The target is a general stress protein with an FMN-binding split barrel domain, and the binder is a nanobody. The site spans strands, helices and loops, with a tryptophan-rich patch beside a mix of polar and nonpolar side chains.

Target sequence: MAATDDTARVWDLAEKISVAMLATWDGRNPHARPMSAHIARDENAFYFLADKRHHKDEDIRKFPTVCLAFADASDHKYVSISGEASVSSDRAKIKELWSAWAKAWWDSPDDPNVCVLKVVPTEAEYWDTPGKVISSIKMAVAAATGSRPDIGENRKVAM

Starting nanobody: QVQLVESGGGVVQPGRSLRLSCAASGFVSGIDFMGWYRQAPGKQRELVARINVESGDGNYADSVKGRFTISRDNSKNTMYLQMNSLKPEDTAVYYCAADQVSPGDSYTRYWGQGTQVTVSS

All structures and outcomes here come from prediction, with no affinity measured. Numbering runs sequentially along each chain rather than following an antibody scheme.

## Variant 1: Ser29Asn and Gly30Pro

Both swaps are in CDR1, where Ser29 and Gly30 graze the target helix around Trp101 and Ala104. The pair is predicted to weaken binding. No reliable pose emerges, so contacts cannot explain it, though proline may restrict a backbone that needs glycine's freedom.

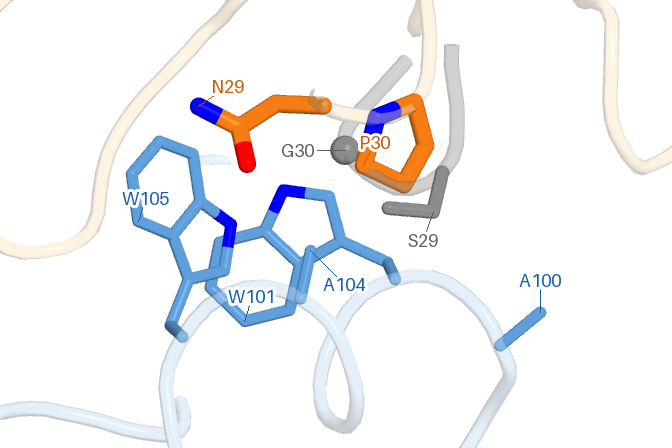
Ser29Asn and Gly30Pro, with old side chains gray and new ones orange, near target Ala100, Trp101, Ala104 and Trp105 in blue. The close-ups each come from a single predicted structure, whose polar contacts are dashed; some don't hold up in repeat predictions, and the text doesn't count them.

## Variant 2: Phe27Tyr and Gly30Asn

In CDR1, Phe27 rests against target Ala104 and Trp105, which Gly30 only brushes. Computed binding goes down, and the binder's placement is uncertain. Either the added hydroxyl or a new side chain at position 30 could fit this nonpolar patch poorly.

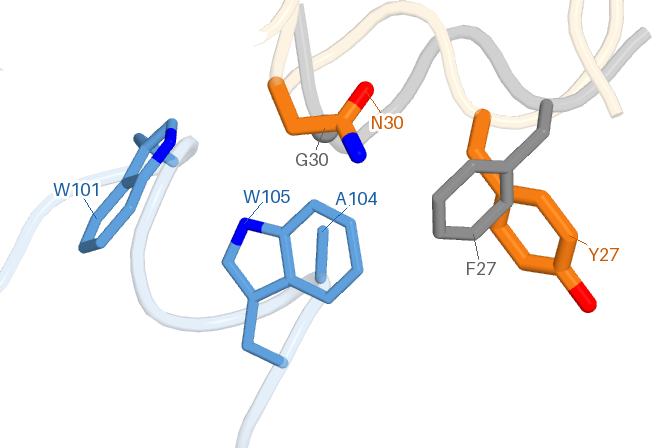
Phe27Tyr and Gly30Asn beside target Trp101, Ala104 and Trp105.

## Variant 3: Ser102Trp

Ser102 in CDR3 lies against target Trp105. This swap alone is predicted to be harmful. There is no trustworthy pose to inspect, but an indole may be too large to fit beside the target's tryptophans.

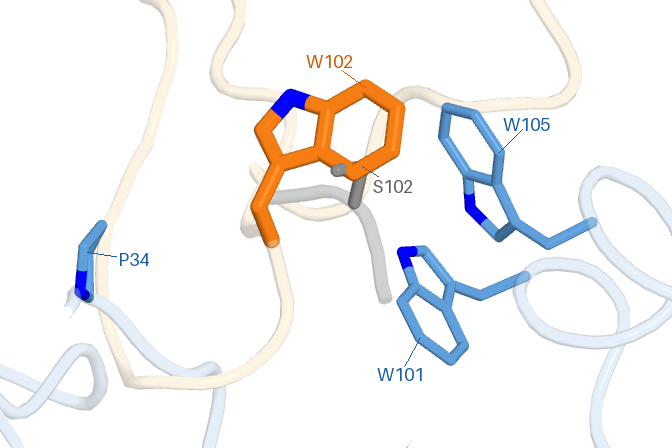
Ser102Trp laid onto the earlier design's pose, with target Pro34, Trp101 and Trp105.

## Variant 4: Asp32Phe and Asp105Gly

Asp32 in CDR1 hydrogen-bonds to target Trp101, while Asp105 in CDR3 touches target Arg33 and forms a salt bridge with Lys56. The variant is predicted to bind more tightly and becomes the working design.

Phe32 now meets target Val19, the binder's Phe33 loses that contact, and Gly105 only skims target Arg33 and Pro34. The aspartates may have cost more to desolvate than their bonds repaid, but neither swap can be credited separately.

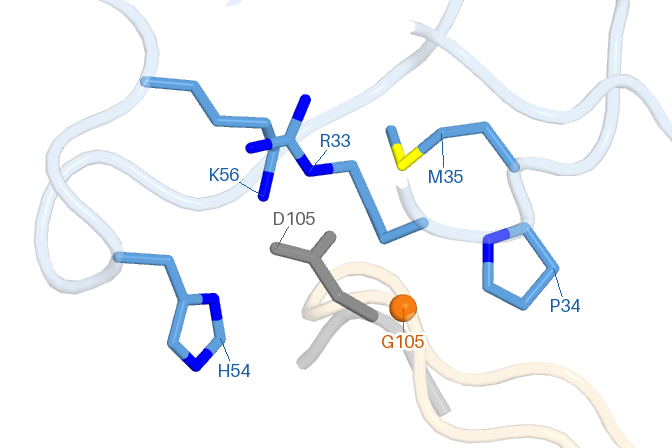
Asp105Gly with target Arg33, Pro34, Met35, His54 and Lys56.

## Variant 5: Ser29Trp and Pro103Tyr

Ser29 touches target Ala104, and Pro103 in CDR3 nestles among target Ala50, Trp101, Trp105 and Trp106. Computed binding drops sharply, leaving no dependable pose. Proline's compact ring suits aromatic faces, so tyrosine plausibly overfills that space, although Trp29 may share the blame.

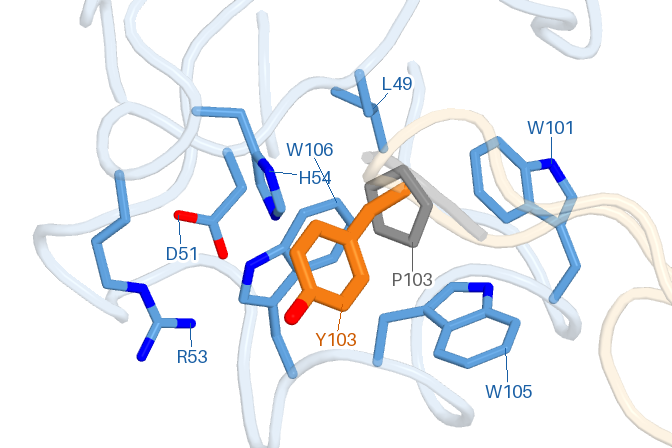
Pro103Tyr among target residues including Leu49, Asp51, Trp101, Trp105 and Trp106.

## Variant 6: Phe32Tyr and Tyr107Val

Phe32 contacts target Val19, and Tyr107 in CDR3 leans on target Pro34. Together the swaps are predicted to weaken binding. The new pose is unresolved. Valine may be too short to reach the proline, or the hydroxyl at position 32 may be awkward to accommodate.

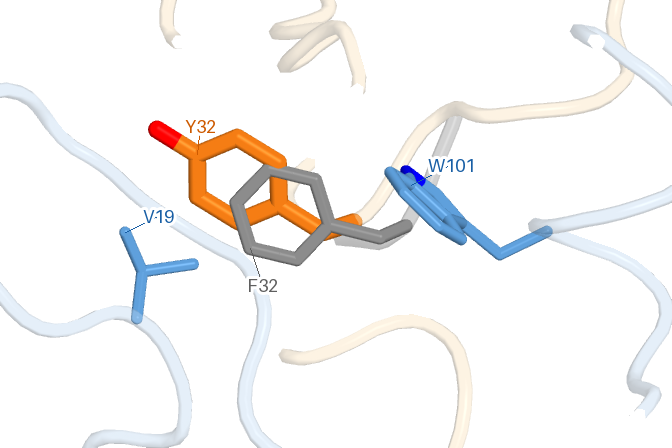
Phe32Tyr near target Val19 and Trp101.

## Variant 7: Glu54Asn and Gly58Thr

In CDR2, Glu54 hydrogen-bonds to the backbone of target Ala100 and Trp101, while Gly58 has no persistent contact. The pair is predicted to be harmless, with no clear gain, and is not kept.

Asn54 retains only the Trp101 bond, and Thr58 finds no steady partner. Extra packing by the binder's Phe32 and Phe33 may offset the lost bond.

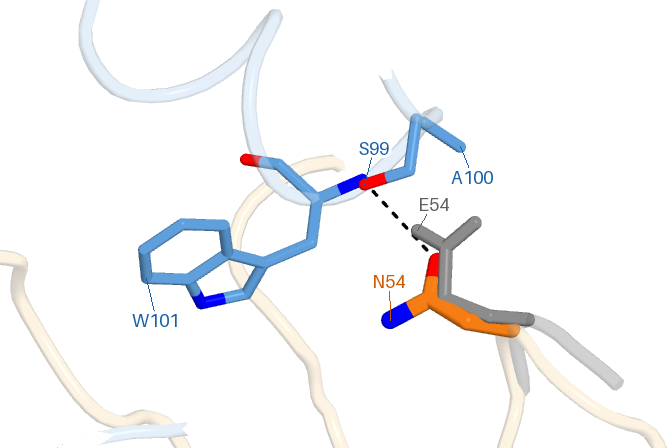
Glu54Asn beside target Ser99, Ala100 and Trp101.

## Variant 8: Phe27Thr and Gly105His

Phe27 covers target Ala104 and Trp105, and Gly105 sits lightly by target Arg33 and Pro34. This variant is predicted to bind more weakly. Without a reliable pose, lost aromatic packing at position 27 and added bulk at 105 both remain possible causes.

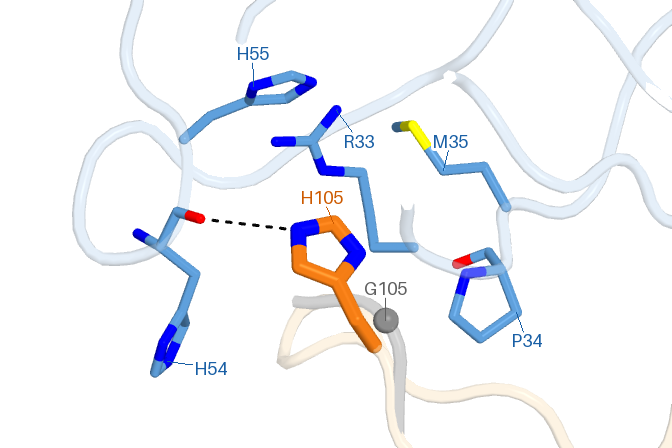
Gly105His with target Arg33, Pro34, Met35, His54 and His55.

## Variant 9: Phe32Asn and Asp57Ile

Phe32 lies against target Val19, whereas Asp57 in CDR2 has no lasting contact. Computed binding goes up, and both swaps enter the working design.

Asn32 hydrogen-bonds to target Ser36. The binder's Phe33 regains target Val19, and its Asn52 bonds to target Ser18. A neutral amide seems to suit this partly polar spot. Ile57 makes no steady contact, but removing a charge there could also contribute.

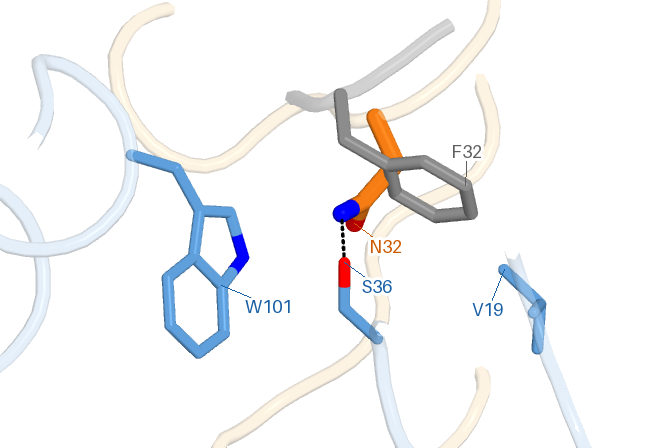
Phe32Asn with target Val19, Ser36 and Trp101.

## Variant 10: Val101Trp

The binder's Val101, in CDR3, sits on target Val19, Pro34 and Met35, with a backbone hydrogen bond to target Trp101. The swap is predicted to be very harmful.

The new tryptophan keeps the backbone bond but loses Met35. Binder Asn32 also loses its bond to target Ser36, and Tyr107 leaves target Pro34. The large ring probably pushes neighbouring contacts apart.

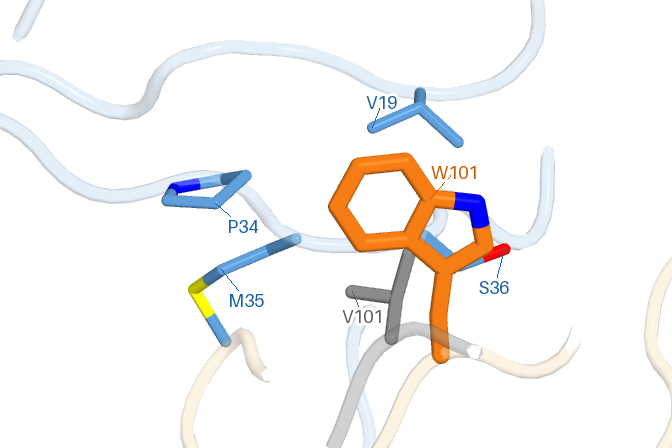
Binder Val101Trp against target Val19, Pro34, Met35 and Ser36.

## Variant 11: Ser29Asp and Ser102Gly

Ser29 brushes the target helix around Ala104, and Ser102 contacts target Trp105. Computed binding stays about level, so the working design is unchanged.

Asp29 settles against Ala104, Gly102 makes only glancing contacts, and the binder's Gln100 loses Trp105. Neither serine appears essential, though a gain and a loss could be cancelling.

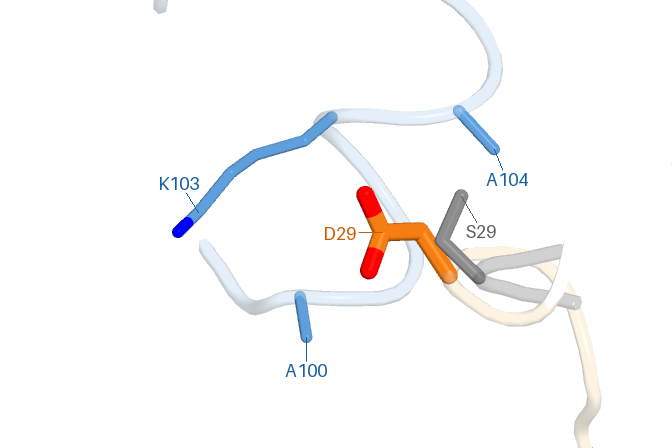
Ser29Asp near target Ala100, Lys103 and Ala104.

## Variant 12: Phe27Trp

Phe27 rests on target Ala104 and Trp105. Enlarging its ring is predicted to leave binding much the same, and the swap is not carried forward. Trp27 keeps Ala104 but loses Trp105, suggesting some latitude in how a nonpolar ring covers this patch.

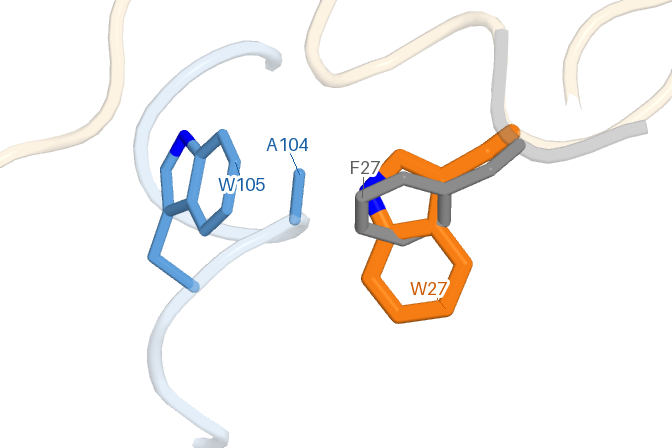
Phe27Trp beside target Ala104 and Trp105.

## Variant 13: Gly30Ile

Gly30 lies just within reach of target Trp101, Ala104 and Trp105. Isoleucine here is predicted to weaken binding. It packs against Trp105, but the binder's Asn32 loses its bond to target Ser36. A side chain may displace CDR1, which would also fit the proline and asparagine variants.

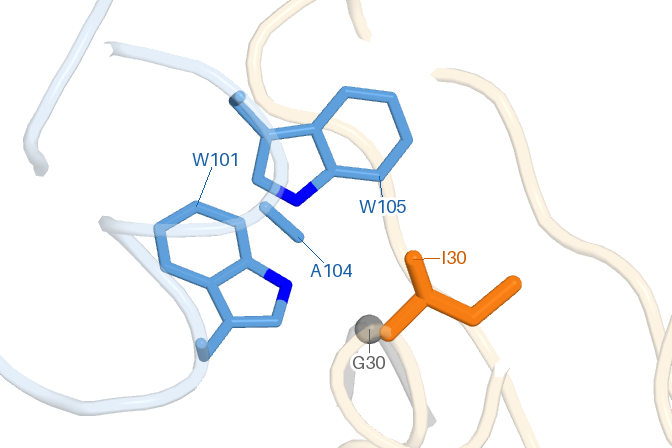
Gly30Ile with target Trp101, Ala104 and Trp105.

## Variant 14: Gly58Thr

Gly58 in CDR2 has no stable partner on the target. On its own, this swap is predicted to strengthen binding, and it joins the working design.

Thr58 only grazes target Lys16, but neighbouring Ile57 now packs against target Glu15. Threonine may steady the loop and position that isoleucine. This could explain the lack of gain in variant 7, which still had Asp57 and also changed Glu54.

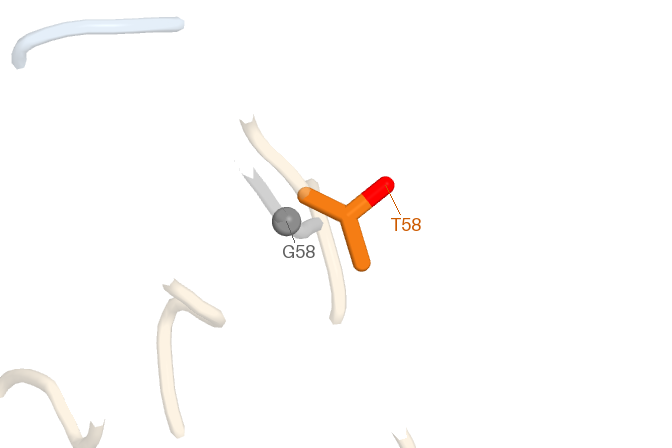
Gly58Thr, with no target residue close enough to be drawn.

## Variant 15: Phe33Val and Gly105Trp

Phe33 in CDR1 covers target Val19, and Gly105 skims target Arg33, Pro34 and Met35. The variant is predicted to bind much more weakly.

Val33 scarcely reaches target Ser18 and Val19, while the binder's new Trp105 presses on target Arg33, Met35 and Lys56. Reduced cover of Val19, strain in CDR3, or both may outweigh that added packing.

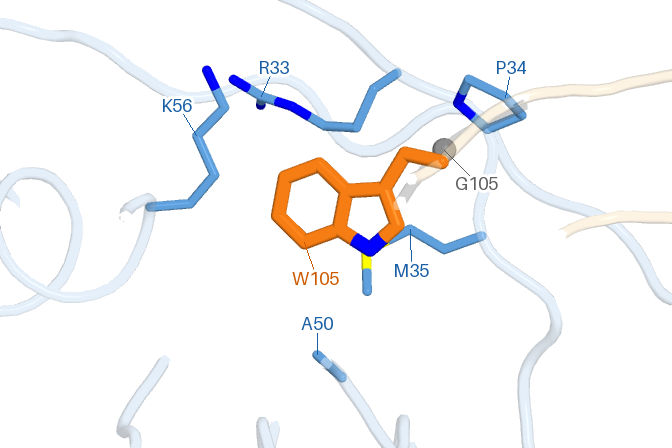
Binder Gly105Trp with target Arg33, Pro34, Met35, Ala50 and Lys56.

## What the target wants

The best design overall is variant 14, carrying Asp32Asn, Asp57Ile, Gly58Thr and Asp105Gly. It is predicted to bind much more tightly than the start, with moderate confidence in the modelled interface.

Final nanobody: QVQLVESGGGVVQPGRSLRLSCAASGFVSGINFMGWYRQAPGKQRELVARINVESGITNYADSVKGRFTISRDNSKNTMYLQMNSLKPEDTAVYYCAADQVSPGGSYTRYWGQGTQVTVSS

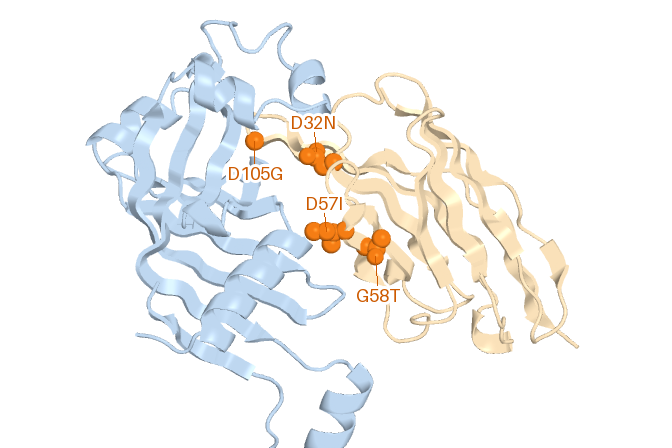
The final complex, with the target pale blue, the binder pale orange and side chains that differ from the start as orange spheres.

The predictions favor a compact nonpolar core in CDR3, with Val101 on target Val19, Pro34 and Met35, and Pro103 among target Trp101, Trp105 and Trp106. Around it they favor keeping aromatic rings at binder positions 27, 33 and 107, although those rings were only removed in paired swaps.

The favored design also has a neutral hydrogen-bonding residue, Asn32, facing target Ser36 and Trp101. In CDR2, Arg50, Asn52 and Glu54 supply further hydrogen bonds, while Ile57, with Thr58 beside it, lies on target Glu15 and Lys16.

The main thing the predictions disfavor is added bulk where the loops meet the target. Single swaps show this at binder positions 30, 101 and 102, and paired swaps suggest it at 103 and 105. A larger side chain can add a contact of its own while costing its neighbours theirs.